User: How does this minibinder sit on its target, the bacterial large ribosomal subunit protein uL24?

Target: MHVRKGDKVLVGTGDDKGKKGKVLKVLPGKGRALVEGVNFVKRHTRPNRTNPQGGIVEKEAPLNASNLRVVCPGCGEAKGFRRSRDDEGRLKRVCRSCGESF

Starting design: NIIKKILIILLKIIKKIRRILYELYEYIFDLRDKVAPYDEYDDYYYSYEEYERIRKIKRILLKIADIFWPLLIILFKIIKILKYLIKLIP

Here is the predicted structure of the unmutated complex.
């Protein structure tokens, strides 16, 4: 999956097109991710004595990761990246716009 | 050349520091998941008051993580400058 937790991403399609946010969680088996401030859904809360009907809150719901583009932490562009390995064999991402790894 | 060797050593140190900070940043995001995993947060698990408490805790953790983000960007730019300087020295 091309996004990681903590990445800043740009939403490329849908009702949230053009929004940026940080990836809160990645669901790799489903190809979906939670992005801060994106794809809000309403949820009912449990009733209790002080709020006997419960309440309604909004929270982010998973969205398809194919709709997301990673924003480079150096240049700020969302132009994509290549995968590469460093001298220690760790996988790194190389920004197509500025050429720096992140 | 002594200057080039010093720059290469400095580049390695700064890369290691940035990687450690990135791992800490990811650790803070993992703590946010542990407060209320999204699967358990889906239906009737919490009252309105519990949701608000959890939301406040998650917001605090996100603010802590956001302190790291400018540092990661600055270190990224320093790495870029060091790589350029090393290329200029024969």
């Amino acid at each position: 999956m091309h996004v990681r937790k903590g990445d800043k991403v740009l939403v490329g399609t849908g009702d949230d097109k053009g929004k940026k946010g940080k990836v809160l969680k990645v669901l790799p088996g489903k190809g979906r991710a939670l992005v801060e401030g994106v794809n809000f859904v309403k949820r009912h809360t449990r009733p209790n004595r002080t709020n006997p009907q419960g309440g309604i809150v909004e929270k982010e719901a998973p969205l398809n990761a194919s709709n997301l583009r990673v924003v480079c932490p150096g240049c700020g562009e969302a132009k994509g990246f290549r995968r590469s390995r460093d001298d220690e064999g760790r996988l790194k991402r190389v920004c197509r716009s500025c050429g720096e790894s992140f | 050349n002594i200057i080039k060797k010093i720059l290469i050593i400095l580049l390695k140190i700064i890369k290691k520091i940035r990687r450690i900070l990135y791992e800490l940043y990811e650790y803070i995001f993992d703590l946010r998941d542990k407060v209320a995993p999204y699967d358990e947060y889906d239906d009737y698990y919490y009252s309105y008051e519990e949701y608000e408490r959890i939301r406040k805790i998650k917001r605090i953790l996100l603010k802590i993580a956001d302190i790291f983000w400018p540092l990661l960007i600055i270190l990224f730019k320093i790495i870029k400058i060091l790589k350029y300087l090393i290329k200029l020295i024969p």

Reply: All structures and binding outcomes here are computed predictions, not measurements. The binder's first helix lies against the target's Lys5, Gly6 and Leu24. Its loop touches target Leu27, Leu34 and Pro62, then follows Arg43 to Arg46. Its second helix runs past target Val57, Lys22, Pro73 and Glu100.

User: What does swapping binder tyrosine 45 to lysine do?

Reply: Tyr45, in the loop, only grazes target Arg46. The modelled interface improves greatly, making this the best design so far. Lys45 hydrogen-bonds to Arg46 through its backbone, so the gain may reflect how the loop settles.

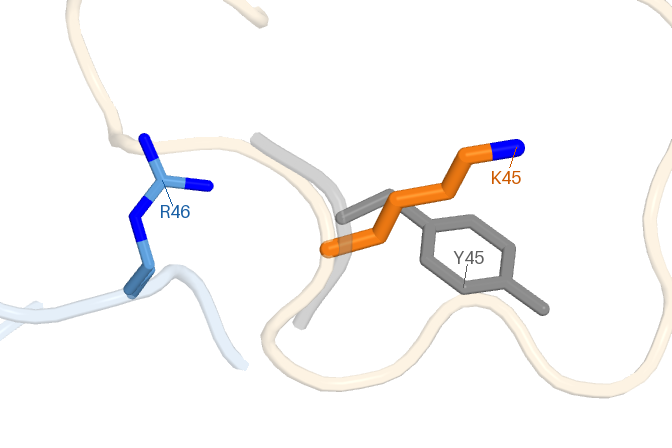
Tyrosine 45 to lysine near target Arg46, with the old side chain gray, the new one orange and target residues blue. Here and below, any dashes link polar atoms that lie close in one sampled model; some don't hold up in repeat predictions, and the text doesn't count them.

User: What about alanine 36 to valine with tyrosine 44 to aspartate?

Reply: In the loop, Ala36 has no steady contact, while Tyr44 rests on target His44 and pairs with its backbone. This candidate comes out far behind in the prediction. It has no reliable placement, and neither swap can be singled out.

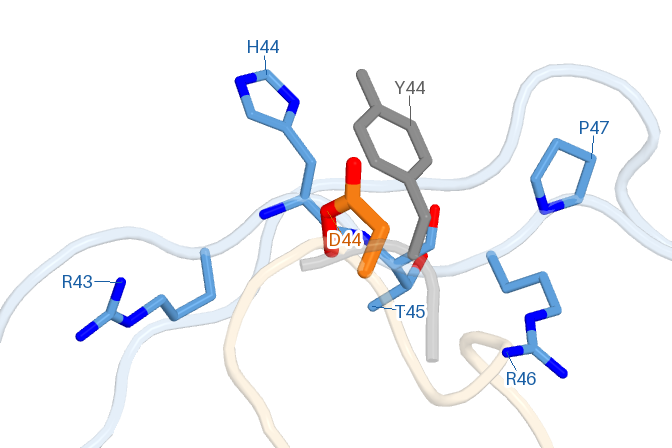
Tyrosine 44 to aspartate beside target Arg43 through Pro47.

User: And tryptophan 69 to histidine?

Reply: Trp69, on the second helix, lies against target Lys22 and Pro73. A much weaker binder is expected. Its placement is uncertain, perhaps because the smaller ring cannot cover that patch.

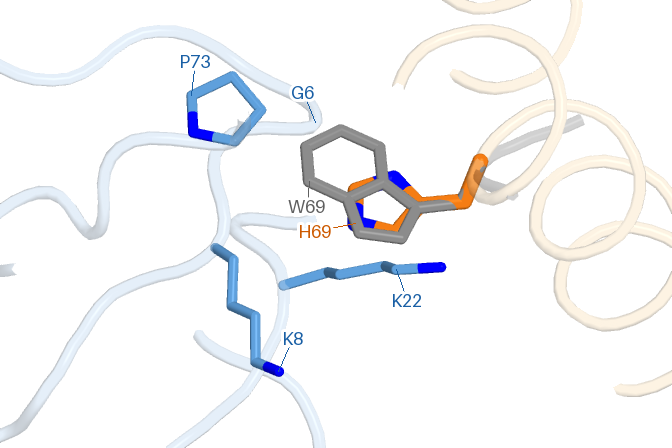
Tryptophan 69 to histidine, overlaid on the earlier pose, near target Lys22 and Pro73.

User: Isoleucine 14 to valine with glutamate 26 to aspartate?

Reply: On the first helix, Ile14 has no lasting contact and Glu26 forms a salt bridge with target Arg4. The modelled interface deteriorates. Asp26 bridges to target Lys5 instead; its shorter reach may matter, though Val14 could contribute.

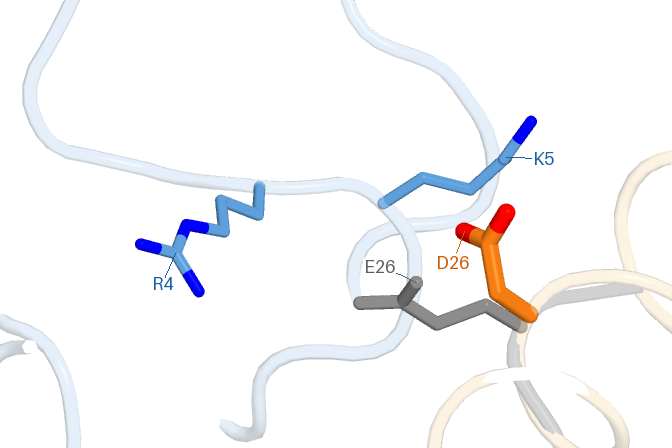
Glutamate 26 to aspartate near target Arg4 and Lys5.

User: Tyrosine 44 to aspartate with lysine 80 to methionine?

Reply: Tyr44 pairs with target His44, and Lys80, on the second helix, touches target Glu100. The candidate falls far behind in the prediction, with no dependable pose to explain why.

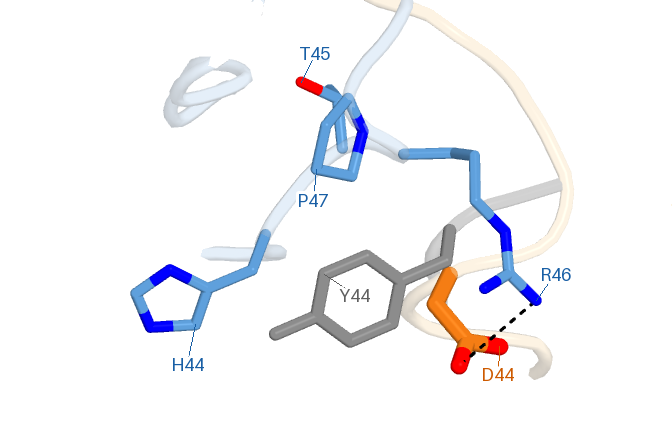
Tyrosine 44 to aspartate beside target His44 through Pro47.

User: How about tyrosine 38 to glutamine and aspartate 42 to tryptophan?

Reply: In the loop, Tyr38 covers target Leu27, Leu34 and Pro62, while Asp42 bridges to target Arg43 and Lys59. The modelled interface deteriorates sharply. Gln38 shifts to target Leu24 and Lys25, and Trp42 touches the old partners without salt bridges. Losing hydrophobic cover, charge pairing or both probably hurts.

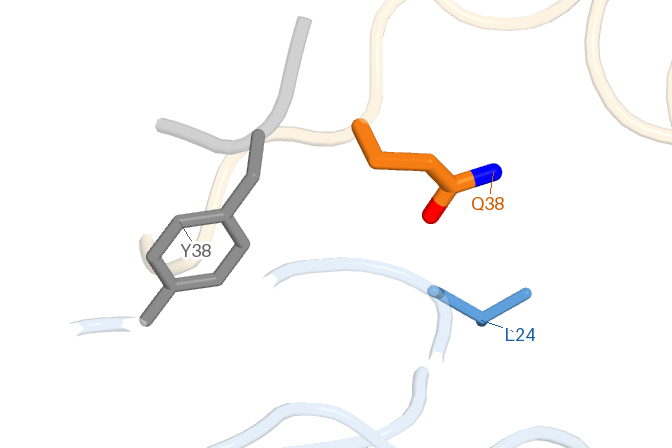
Tyrosine 38 to glutamine near target Leu24, with the old binder overlaid on the new pose.

User: Tryptophan 69 to phenylalanine?

Reply: Trp69 rests on target Lys22 and Pro73. This candidate is expected to bind much more weakly. Phe69 holds no steady contact, suggesting that an aromatic ring needs tryptophan's reach here.

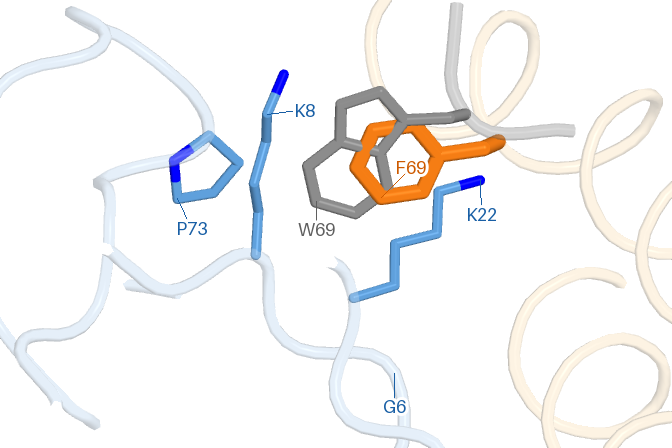
Tryptophan 69 to phenylalanine near target Lys8, Lys22 and Pro73.

User: Aspartate 33 to histidine with glutamate 40 to aspartate?

Reply: Asp33, on the first helix, bridges to target Lys25. Loop residue Glu40 bridges to target Lys30, and its backbone bonds to target Arg43. The pair comes out far behind in the prediction. No trustworthy pose emerges; removing one acid and shortening another may disrupt those bridges.

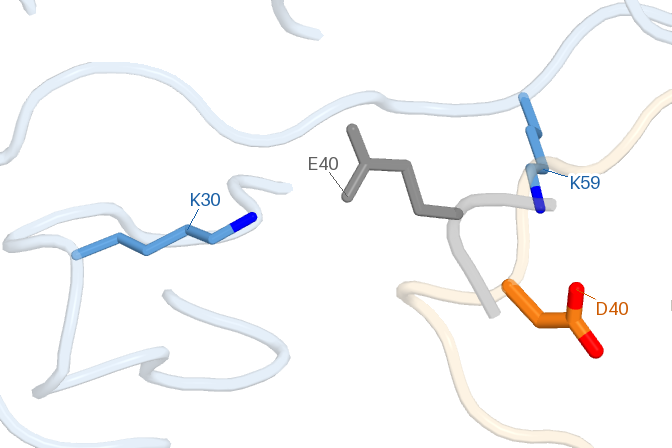
Glutamate 40 to aspartate, overlaid on the earlier pose, near target Lys30 and Lys59.

User: Glutamate 23 to valine with glutamate 40 to lysine?

Reply: Glu23, on the first helix, brushes target Arg90, and Glu40 pairs with target Lys30. A weaker binder is expected. Val23 has no steady partner, and Lys40 sits near Lys30, plausibly turning attraction into repulsion.

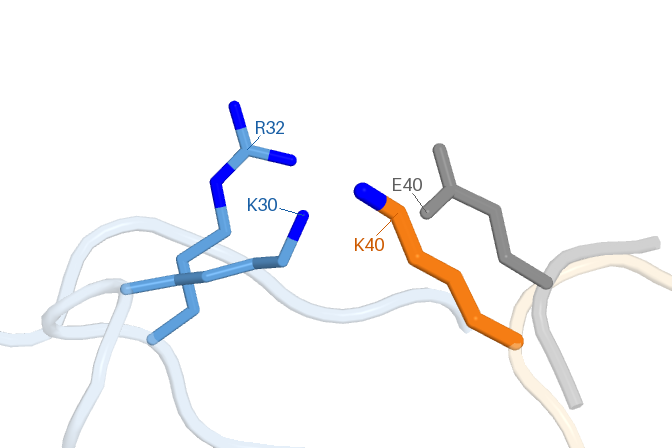
Glutamate 40 to lysine near target Lys30 and Arg32.

User: What does lysine 80 to arginine do?

Reply: Lys80 touches target Glu100. The prediction is about level, so the swap is not kept. Arg80 makes the same contact, as seems reasonable for another long, positive side chain.

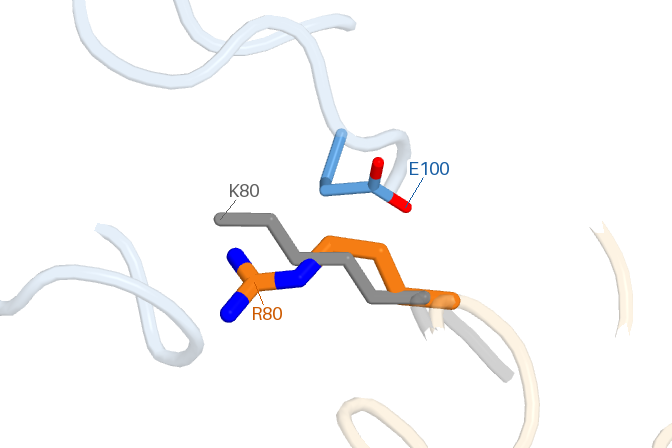
Lysine 80 to arginine beside target Glu100.

User: Alanine 65 to tyrosine with aspartate 66 to phenylalanine?

Reply: On the second helix, Ala65 grazes target Lys22 and Asp66 forms a salt bridge with it. The modelled interface deteriorates badly. Placement is unreliable, possibly from added bulk or the lost charge.

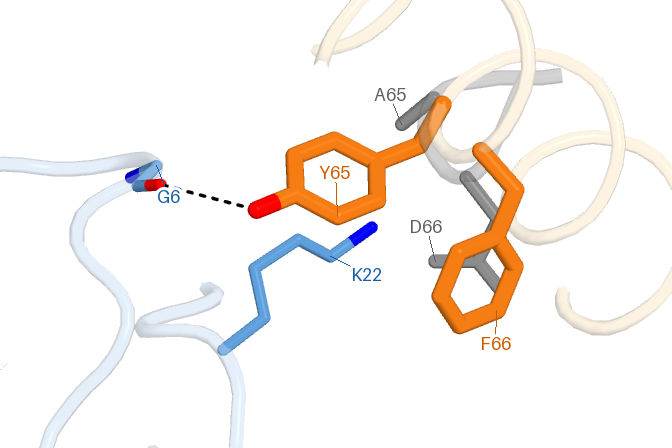
Alanine 65 to tyrosine and aspartate 66 to phenylalanine near target Gly6 and Lys22.

User: Glutamate 40 to arginine with tyrosine 48 to lysine?

Reply: Glu40 pairs with target Lys30, while Tyr48, on the second helix, covers target Thr45 and Val57. The prediction puts this candidate far behind. Arg40 brings positive charge near Lys30 and Lys48 loses Val57; either could be costly.

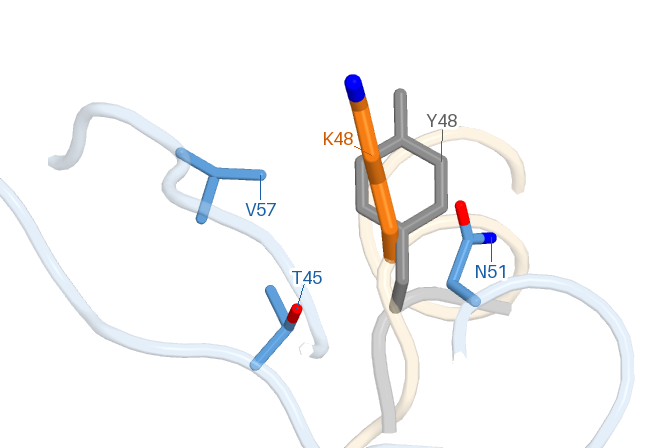
Tyrosine 48 to lysine near target Thr45, Asn51 and Val57.

User: Tyrosine 22 to arginine with tyrosine 44 to aspartate?

Reply: Tyr22, on the first helix, hydrogen-bonds to target Arg4, and Tyr44 lies along target His44. A stronger binder is expected, and both swaps join the best design so far. Arg22 bridges to target Asp7 and bonds to the backbone of target Lys5, despite the target's nearby Arg4 and Arg93. Asp44 keeps the backbone pairing. The new bridge may help, but neither swap appears alone.

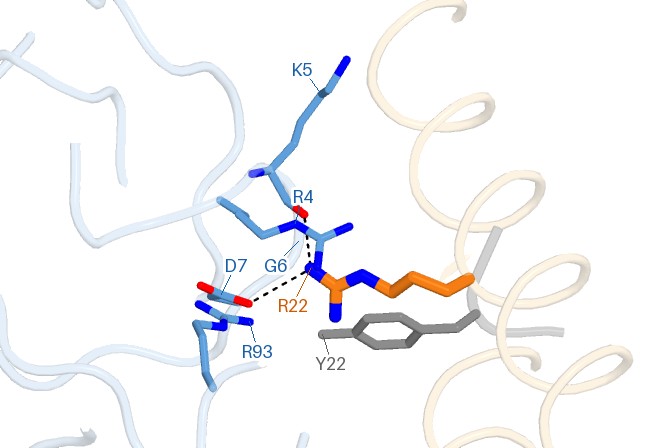
Tyrosine 22 to arginine among target Arg4, Lys5, Asp7 and Arg93.

User: Proline 70 to aspartate with leucine 72 to methionine?

Reply: Both sit on the second helix without steady target contact. The modelled interface deteriorates greatly. Neither new residue gains a partner. Binder Glu26 loses its bridge to target Arg4, but local contacts offer no explanation.

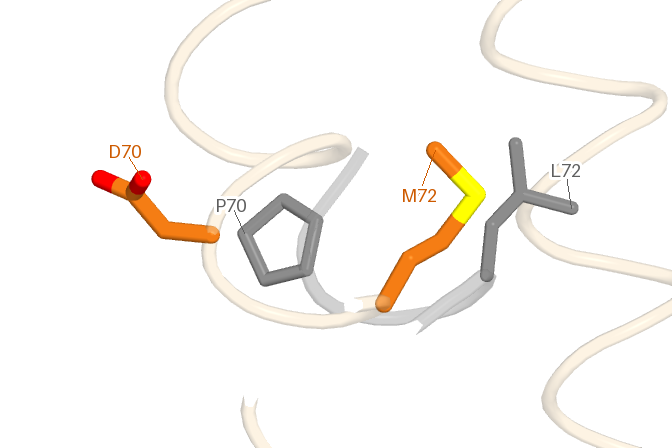
Proline 70 to aspartate and leucine 72 to methionine, with no target residue close enough to draw.

User: Glutamate 50 to tyrosine with tryptophan 69 to glutamate?

Reply: Glu50, on the second helix, bridges to target Arg46, and Trp69 now covers target Lys8, Lys22 and Pro73. Much weaker binding is predicted. The pose is uncertain, which fits the other Trp69 replacements, though losing Glu50 may also matter.

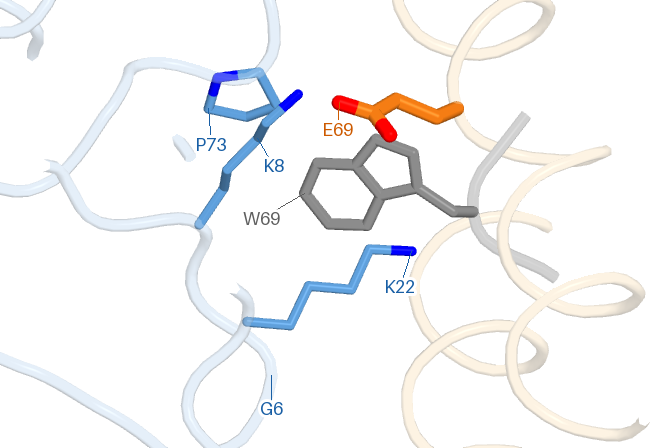
Tryptophan 69 to glutamate near target Lys8, Lys22 and Pro73.

User: Proline 70 to aspartate with isoleucine 73 to lysine?

Reply: Pro70 has no steady partner, and Ile73, a turn along, skims target Pro73. This candidate comes out ahead in the prediction and becomes the best design so far. The swapped positions gain no contacts, but binder Arg18 now reaches target Glu100 and Ser101, and binder Phe76 meets Pro73. The helices may settle differently, though removing the proline does not guarantee a gain.

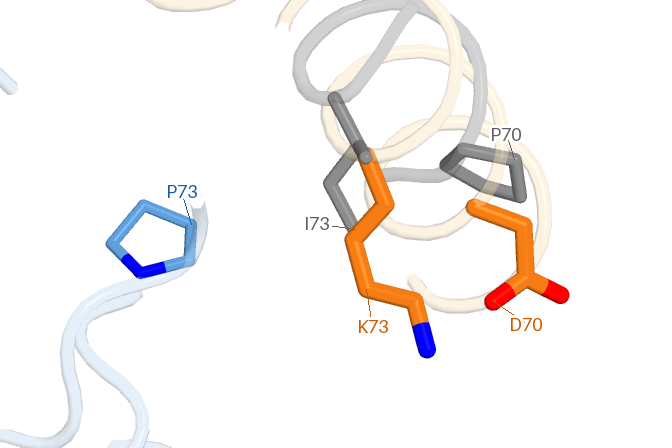
Isoleucine 73 to lysine and proline 70 to aspartate near target Pro73.

User: Tyrosine 48 to glutamine with leucine 62 to tyrosine?

Reply: Tyr48 covers target Thr45 and Val57; Leu62, on the same helix, touches target Leu24 and Glu36. The modelled interface deteriorates steeply. Tyr62 keeps those partners while Gln48 merely brushes its neighbours, so lost ring packing is a plausible cause.

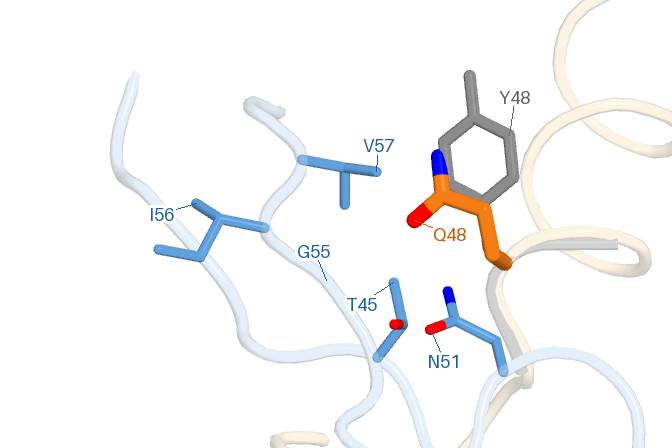
Tyrosine 48 to glutamine near target Thr45, Asn51 and Val57.

User: Arginine 19 to glutamate with serine 47 to glutamate?

Reply: Arg19, on the first helix, lies against the like-charged target Arg90. Loop residue Ser47 grazes target Thr45, Arg46 and Asn48. Predicted binding is essentially unchanged, and neither swap is kept. Glu19 bridges to target Arg90 and Lys92, and Glu47 to Arg46. Binder Arg18 loses a hydrogen bond to target Ser101, perhaps offsetting these gains.

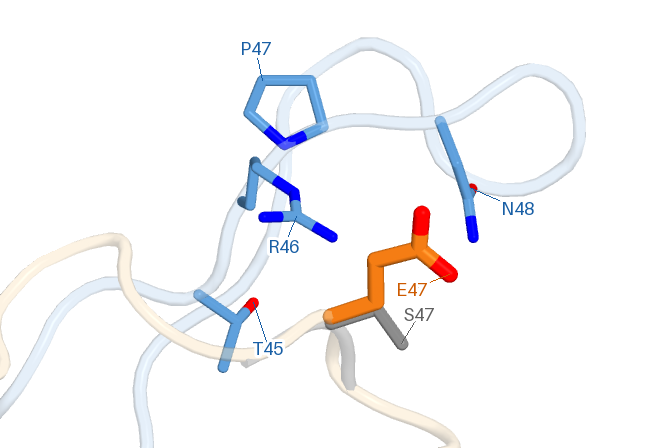
Serine 47 to glutamate beside target Thr45 through Asn48.

User: Which design is best overall?

Reply: It carries tyrosine 45 to lysine, tyrosine 22 to arginine, tyrosine 44 to aspartate, proline 70 to aspartate and isoleucine 73 to lysine. It comes out far ahead of the start, with a confidently predicted interface.

Final design: NIIKKILIILLKIIKKIRRILRELYEYIFDLRDKVAPYDEYDDDKYSYEEYERIRKIKRILLKIADIFWDLLKILFKIIKILKYLIKLIP

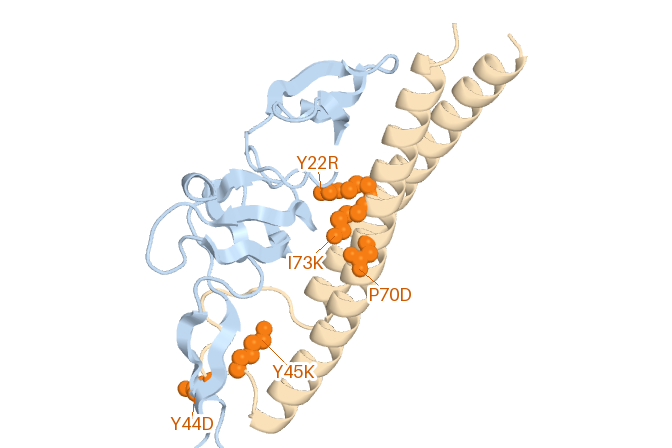
The final complex, with the target pale blue, the binder pale orange and side chains that differ from the start as orange spheres.

User: What does this target want from a binder?

Reply: The predictions favor acids facing the target's positive residues: binder Glu26 at Arg4, Asp33 at Lys25, Glu40 at Lys30, Asp42 at Arg43 and Lys59, Glu50 at Arg46, and Asp66 at Lys22. They also favor large rings on nonpolar patches: binder Trp69 at Pro73, Tyr38 at Leu27 and Leu34, and Tyr48 at Val57. Of these, only Trp69 is tested alone. The preferred design also lays its loop backbone along target His44 to Arg46, with lysine at binder position 45, and points binder Arg22 at target Asp7.

The predictions argue against shrinking those rings, shortening or removing those acids, and placing positive charge at binder position 40. Extra salt bridges do not always help, and aspartate at binder position 44 or 70 comes out ahead or behind depending on the swap it accompanies.